Side-chain replacements in an antibody against a Rap1a immunity protein domain

The target was a Rap1a immunity protein domain-containing protein from Betaproteobacteria.

Target sequence: MPHIHRSHFTWNLLRAAAAALALGLACNAASAMTLREMRALEKSDKKQGENYINYFLVGAMEGALEAHNQAVRNGAKPSICLNGRRLEPHMARSLFDTELKRNVGVYEADMSVQLVIANALTTVYAC

Starting antibody Fv, numbered sequentially along each chain: VH: QVQLQESGPGLVKPSQTLSLTCTVSAYSITGGVFWNWIRQHPGKGLEWIGYIDSRGSTNYNPSLKSRVTISRDTSKNQFSLKLSSVTAADTAVYYCAREGIQGFFDSWGQGTTLTVSS VL: DIQMTQSPSSLSASVGDRVTITCRASQNIRNYLAWYQQKPGKVPKPLIYSADMLQSGVPSRFSGSGSGTDFTLTISSLQPEDVATYFCHQDYSGDETFGAGTKLELK

Computed backbone of the complex, before any changes:
């Protein structure tokens, strides 16, 4: 069952089981939150949906940075250079929003939120 | 590059159902965007009616929700508006429009005038 | 529902004037605000999206500013072809709404 417009993050036991299955299939086609799903959640549940999205974006930003740091430790050329700066959790939303609004026609509804924030990091903190 | 064209009857009697179709060219209706209906009453402002997204999910203006159905036909690359139980207050120019993920209407049809007259 | 209050409802200005049109949202809409221009007898045309981003092909004399609840469309030097009605629009909520419009005329 693909993504549904009514909600994605407030999940019962079935969704906990789906999350465990997605972790087991991470190398195949594990579903990331899409831009459509993010906007639908914001639009349908303003306070709770916005909080979920903000926390998700923090996790996505921190995960992208750690994945980048791991790649650099394994020999990749750096593409994110913080130059002593610390990424604060509240910056995740601003990075995401700026990347999205500056790139009309680049991002479509079925692209992942992770893609947007990873691109934002490499753009804002380019080496 | 994307083009939208409204079509419909022009004149509808009170209590009937208005039915309009938007034909989309140079872009697939299943693309990752939102397909909207918007209307403008004579000499007045714009009123959002609702949208259907690329997966068929709909969202409607609460003031019209009980009378509105938006649907799509992916084989014809079209989406449609049905508005039931029309009255003279539904007389307007009806536009279809594409809304990207940034949340603005980047392409509009030319509009079609609908008159509700007894 | 998020109400969008535009002001003024109409104004007259001379060529070369700086024109300011405002839009106020009844609640915080972040930057989910767009401006549209509708010339007489024509379809609306997007000018500004995400509160301050100029749409491709729109003259640089147009600019947008604001966030949260208070937003402004500015024309730095009015031209004759700018005679139009201007609408703001929010897409923050699932119940999208437009302002009532501002009719701009030449003196």
């Amino acid at each position: 069952m693909p993504h549904i417009h009514r909600s994605h993050f407030t999940w019962n036991l079935l969704r906990a089981a789906a999350a465990a299955l997605a972790l087991g299939l991470a190398c195949n086609a594990a579903s990331a939150m899409t831009l459509r799903e993010m906007r639908a959640l914001e639009k349908s549940d303003k306070k709770q949906g916005e909080n979920y999205i903000n926390y998700f974006l923090v996790g996505a930003m921190e995960g992208a940075l750690e994945a980048h740091n791991q790649a650099v430790r394994n020999g990749a050329k750096p593409s994110i250079c913080l130059n002593g700066r610390r990424l604060e959790p509240h910056m995740a939303r601003s990075l995401f929003d700026t990347e999205l609004k500056r790139n009309v026609g680049v991002y479509e509804a079925d692209m992942s939120v992770q893609l947007v924030i990873a691109n934002a990091l490499t753009t804002v903190y380019a080496c | 590059q994307v083009q939208l064209q409204e079509s419909g009857p022009g004149l509808v009697k009170p209590s009937q159902t208005l039915s309009l179709t938007c034909t989309v060219s140079a872009y697939s209706i299943t693309g990752g965007v939102f397909w909207n209906w918007i209307r403008q009453h004579p000499g007045k402002g714009l009123e959002w009616i609702g949208y259907i997204d690329s997966r068929g999910s709909t969202n409607y203006n609460p003031s019209l929700k009980s009378r509105v159905t938006i649907s799509r036909d992916t084989s014809k690359n079209q989406f449609s508006l049905k508005l039931s139980s029309v009255t003279a207050a539904d007389t307007a120019v009806y536009y279809c429009a594409r809304e990207g993920i940034q949340g603005f209407f980047d392409s509009w049809g030319q509009g079609t005038t609908l008159t509700v007259s007894s | 529902d998020i109400q969008m209050t535009q002001s003024p409802s109409s104004l007259s200005a001379s060529v070369g004037d700086r024109v300011t049109i405002t839009c106020r949202a009844s609640q915080n809409i972040r930057n989910y605000l767009a401006w549209y221009q509708q010339k007489p007898g024509k379809v609306p045309k997007p000018l500004i999206y995400s509160a301050d981003m100029l749409q491709s092909g729109v003259p640089s004399r147009f600019s947008g500013s604001g966030s949260g609840t208070d937003f402004t469309l500015t024309i730095s030097s009015l031209q004759p072809e700018d005679v139009a009605t201007y609408f703001c629009h929010q897409d923050y909520s699932g119940d999208e709404t437009f302002g009532a419009g501002t009719k701009l005329e030449l003196k």

All structures and outcomes described here were computed, with each predicted complex assessed at its interface, and none was measured.

The first trial, heavy p.Tyr27Arg in CDR-H1, was predicted to be neutral. Both tyrosine and arginine only grazed target Glu108, so the new positive charge formed no salt bridge. Other heavy-chain contacts shifted without net benefit, and the starting antibody remained the working design.

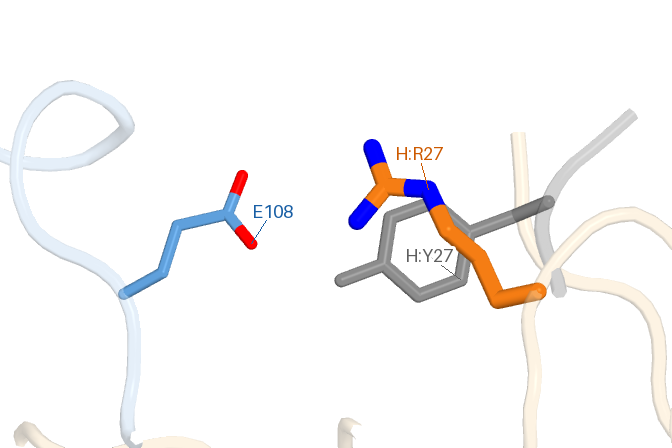
Heavy p.Tyr27Arg is shown near target Glu108, with the old side chain gray, the new one orange and target residues blue. In every panel, a dashed line is a polar contact in that particular model; a bond that most other predictions lack is treated as absent in the text.

Light p.Gly94Ala in CDR-L3 was predicted to leave binding about the same. Like glycine, alanine hardly reached target Lys43, although light Asp91 lost its salt bridge to that lysine. Glycine was retained.

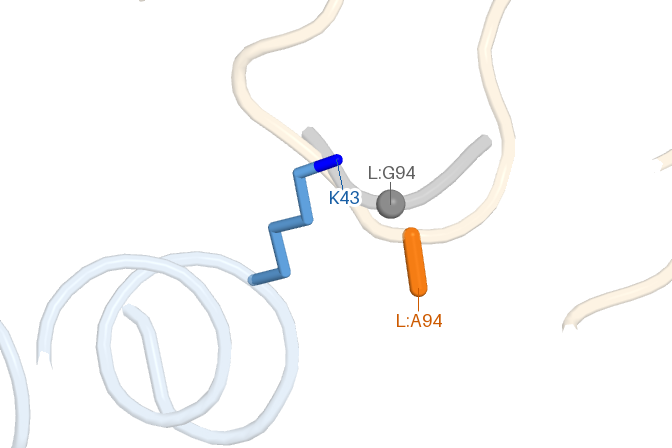
Light p.Gly94Ala is shown with target Lys43.

Light p.Tyr92Lys, also in CDR-L3, was predicted to boost binding. Tyrosine had rested against target Lys46 and hydrogen-bonded to target Glu50, whereas lysine only brushed target Arg39, Glu42 and Lys43. Light Tyr32 gained contact with target Glu42. A positive charge may have suited the nearby acids, but the lysine's own contacts did not explain the gain. This became the working design.

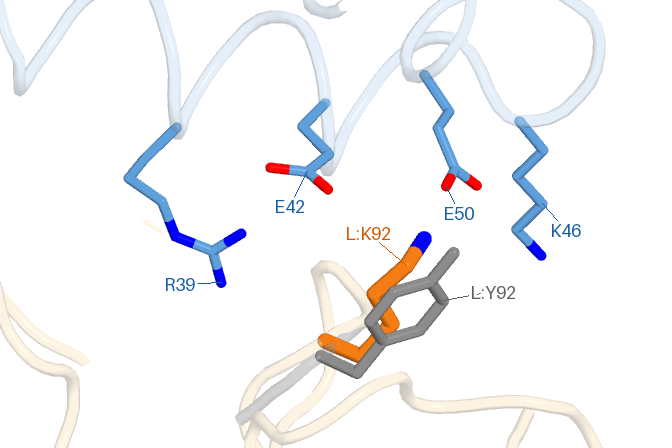
Light p.Tyr92Lys is shown among target Arg39, Glu42, Lys46 and Glu50.

In CDR-L1, light p.Arg30Gly was predicted to diminish binding. Arginine had formed salt bridges with target Glu50 and Asp97 while lying against the similarly charged target Arg93. Glycine made no lasting contact, suggesting that those attractions had outweighed the repulsion. Arginine stayed.

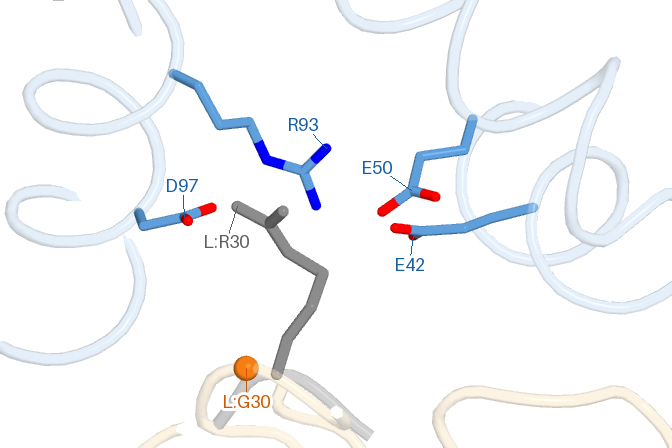
Light p.Arg30Gly is shown with target Glu42, Glu50, Arg93 and Asp97.

With light p.Asp52Gln in CDR-L2, the antibody was predicted to bind more weakly. Aspartate had formed a salt bridge with target Lys101, which glutamine scarcely contacted. A polar side chain without the charge was apparently insufficient, and the replacement was dropped.

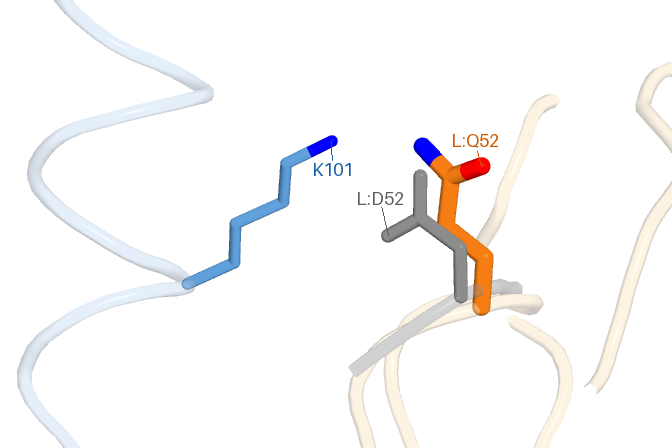
Light p.Asp52Gln is shown beside target Lys101.

Heavy p.Gly32Val in CDR-H1 was predicted to be deleterious. Glycine had made a backbone-to-backbone hydrogen bond with target Ala109. Valine instead pressed against target Ala109 and Asp110, and heavy Ile101 lost contact with target Tyr107. The branched side chain may have hindered the loop's close approach, and glycine was kept.

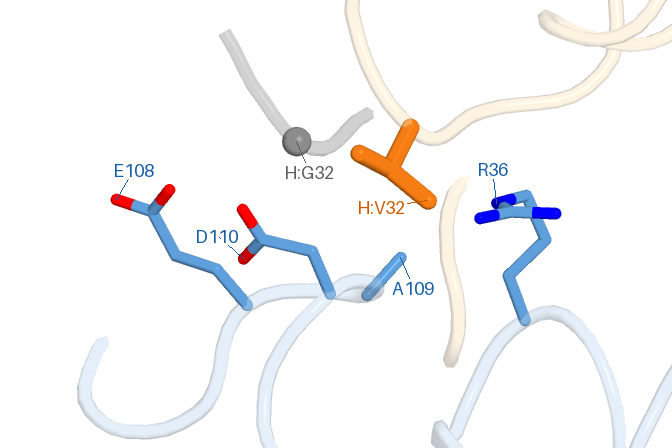
Heavy p.Gly32Val is shown with target Arg36, Glu108, Ala109 and Asp110.

Light p.Ser50Pro in CDR-L2 was predicted to diminish binding sharply. Serine had nestled against target Lys101, but proline had no stable partner. Neighboring light Tyr49 also lost its hydrogen bond to the backbone of target Lys101 and its contact with target Val104. Proline restricts backbone geometry and probably distorted this stretch, so serine remained.

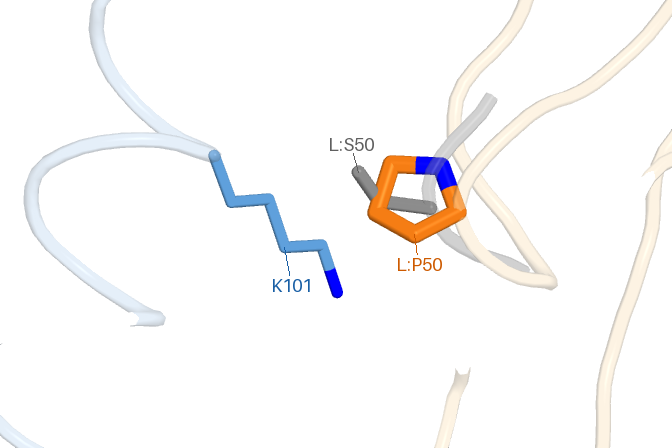
Light p.Ser50Pro is shown next to target Lys101.

The antibody carrying light p.Arg30Ala was predicted to bind more weakly and was set aside. Alanine lost the salt bridges to target Glu50 and Asp97 and offered nothing in their place. Since it is less flexible than glycine, the shared decline pointed to the missing arginine side chain rather than a loosened loop.

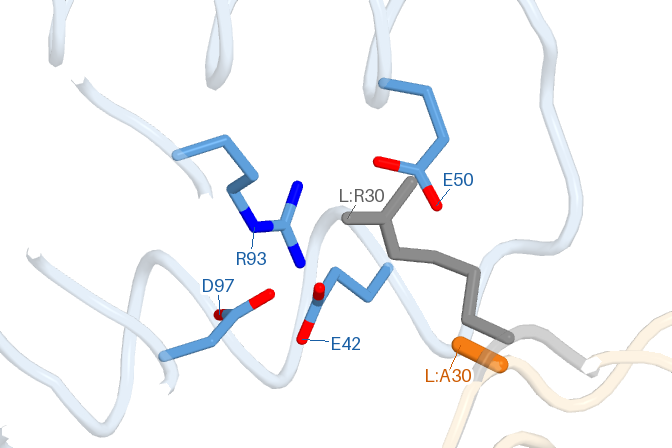
Light p.Arg30Ala is shown with target Glu42, Glu50, Arg93 and Asp97.

Light p.Asp52Arg was predicted to be deleterious. The charge reversal removed the salt bridge to target Lys101, arginine found no other partner, and adjacent light Met53 lost contact with target Arg102. Together with the glutamine result, this suggested a preference for an acid here, and aspartate stayed.

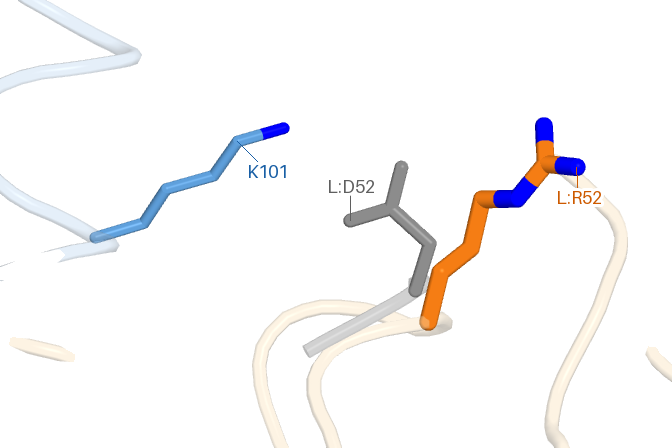
Light p.Asp52Arg is shown near target Lys101.

In CDR-H2, heavy p.Asp53Ser was predicted to diminish binding. Aspartate had paired with target Arg36, while serine made no persistent contact. Distant contacts changed too, including loss of the backbone hydrogen bond from light Asp91 to target Arg39, so the cost may have extended beyond the missing salt bridge. The working design was unchanged.

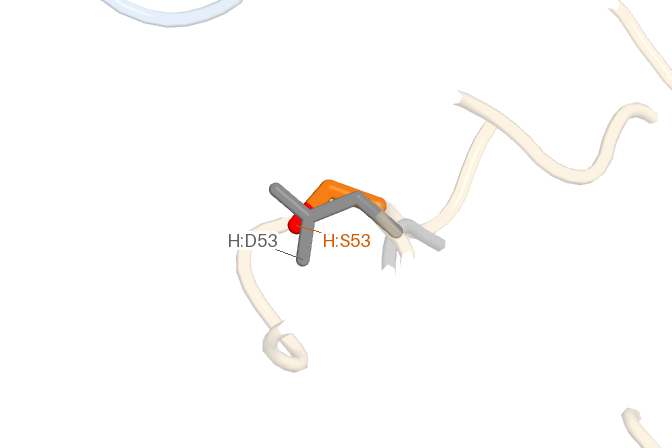
Heavy p.Asp53Ser is shown with the old antibody overlaid on the new pose and no target residue near enough to draw.

Light p.Asn31Ile in CDR-L1 was predicted to be beneficial. Asparagine had merely skimmed target Lys101, whereas isoleucine settled against target Asp97 in the same helix. Even a charged residue offers carbon atoms for packing, and a closer fit plausibly accounted for the gain. Ile31 joined Lys92 in the light chain of the working design.

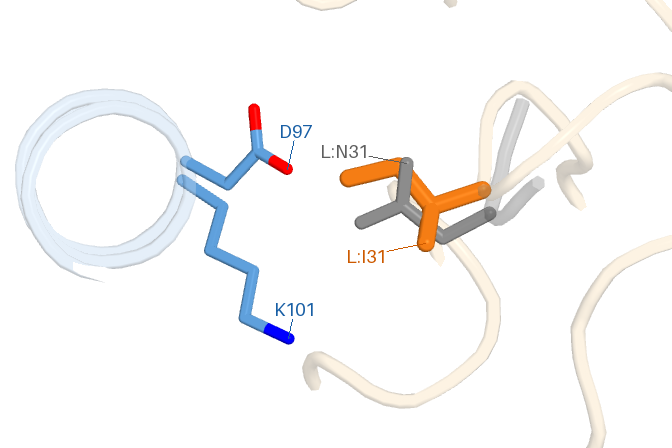
Light p.Asn31Ile is shown with target Asp97 and Lys101.

Heavy p.Ile101Pro in CDR-H3 was predicted to be strongly deleterious. Isoleucine had fitted against target Leu35, Arg39, Tyr107 and Ala109. Proline kept target Leu35 and Ala109 and added Glu108, but lost Arg39 and Tyr107, while light Arg30 and Lys92 lost their bonds to target Glu42. The compact ring probably filled the site poorly and may have bent the loop. Isoleucine was retained.

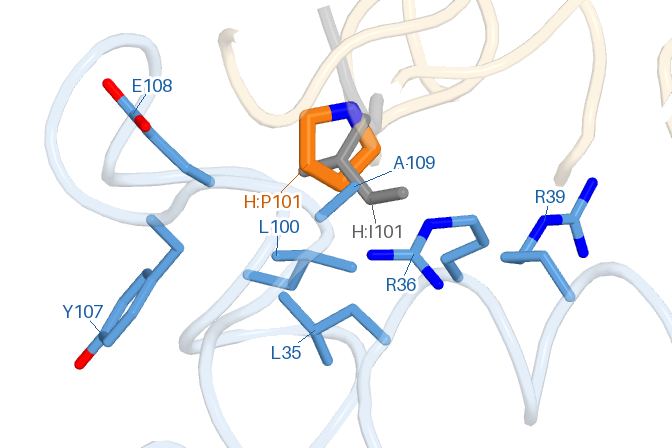
Heavy p.Ile101Pro is shown among target Leu35, Arg36, Arg39, Leu100, Tyr107, Glu108 and Ala109.

With light p.Arg30Gln, the antibody was predicted to bind much more weakly. In the current working design, arginine formed salt bridges with target Glu42 and Asp97, while glutamine offered only a hydrogen bond to target Glu50. Every replacement tried here removed the positive charge, the likely common cause, though the contacts did not explain why this drop was so large. Arginine stayed.

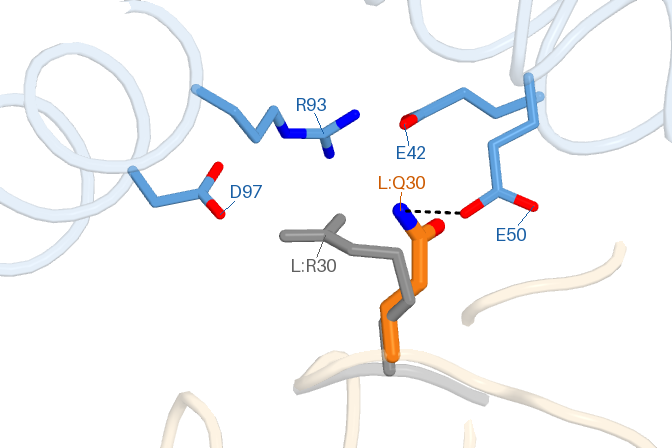
Light p.Arg30Gln is shown with target Glu42, Glu50, Arg93 and Asp97.

Heavy p.Gly32Tyr was predicted to diminish binding. Glycine's backbone had hydrogen-bonded to target Glu108 and Ala109, but tyrosine only glanced off target Arg36. Heavy Asp53 and Arg55 also lost their salt bridges to target Arg36 and Asp110, respectively. As with valine, there seemed to be little room for added bulk, and glycine remained.

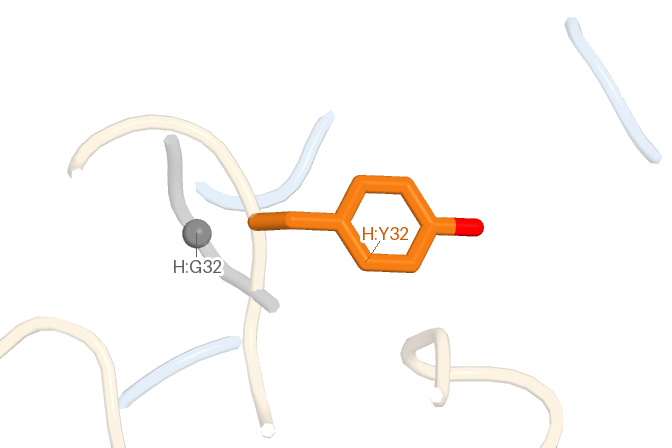
Heavy p.Gly32Tyr is shown with the old antibody overlaid on the new pose and no target residue within drawing range.

Heavy p.Glu99Asp in CDR-H3 was predicted to boost binding. Glutamate had lacked a consistent partner, whereas the shorter aspartate formed a salt bridge with target Lys43. The backbones of heavy Gly31 and Gly32 gained hydrogen bonds to target Arg36, and heavy Phe34 met target Arg39. Meanwhile, heavy Gly32 released target Ala109 and heavy Asp53 released target Arg36. Better placement of the same charge apparently supported a more favorable arrangement, which became the working design.

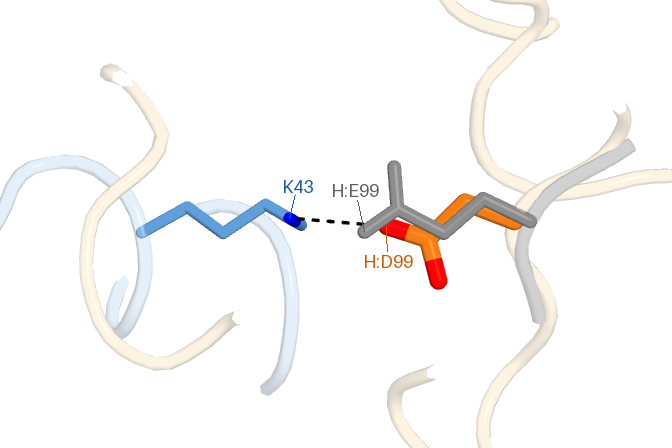
Heavy p.Glu99Asp is shown with target Lys43, with the old antibody overlaid on the new pose.

Heavy p.Gly31Ser in CDR-H1 was predicted to be neutral. Both residues hydrogen-bonded to target Arg36 through the backbone, which probably explained why the small side chain mattered little. It was not carried forward.

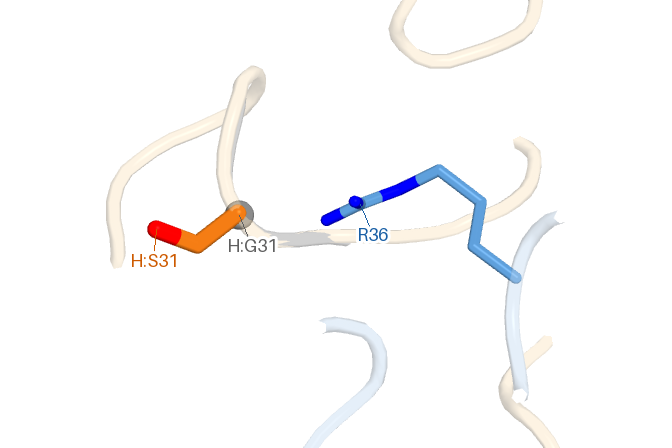
Heavy p.Gly31Ser is shown beside target Arg36.

The best design overall combined light p.Tyr92Lys, light p.Asn31Ile and heavy p.Glu99Asp. It was predicted to bind much more tightly than the starting antibody, and its interface was modelled with confidence.

Final sequences: VH: QVQLQESGPGLVKPSQTLSLTCTVSAYSITGGVFWNWIRQHPGKGLEWIGYIDSRGSTNYNPSLKSRVTISRDTSKNQFSLKLSSVTAADTAVYYCARDGIQGFFDSWGQGTTLTVSS VL: DIQMTQSPSSLSASVGDRVTITCRASQNIRIYLAWYQQKPGKVPKPLIYSADMLQSGVPSRFSGSGSGTDFTLTISSLQPEDVATYFCHQDKSGDETFGAGTKLELK

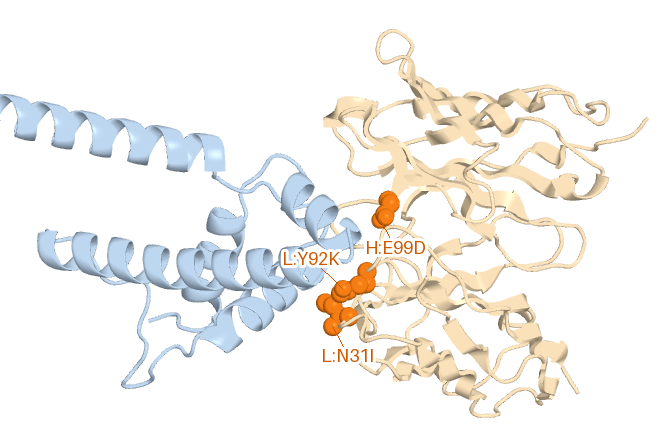
The whole final complex is shown with the target pale blue, the antibody pale orange and side chains that differ from the start as orange spheres.

Across this target, the predictions favored well-placed complementary charges. Acids at heavy Asp99, light Asp91 and light Glu96 surrounded target Lys43, with light Asp91 also engaging target Arg39, and light Asp52 paired with target Lys101. The target's acidic residues called for long basic side chains: light Arg30 reached target Asp97, and in the final model light Lys92 formed salt bridges with target Asp45 and Glu50.

The predictions also favored close packing, with branched hydrophobic side chains at heavy Ile101, against target Leu35, Tyr107 and Ala109, and at light Ile31, against target Asp97. Small residues suited light Ser50, beside target Lys101, and heavy Gly32, whose backbone finally met target Arg36. They argued against proline at light position 50 or heavy position 101, bulk at heavy position 32, and loss of charge at light positions 30 and 52. Heavy Asp53 was also better kept than replaced by serine, although its salt bridge was absent from the final model.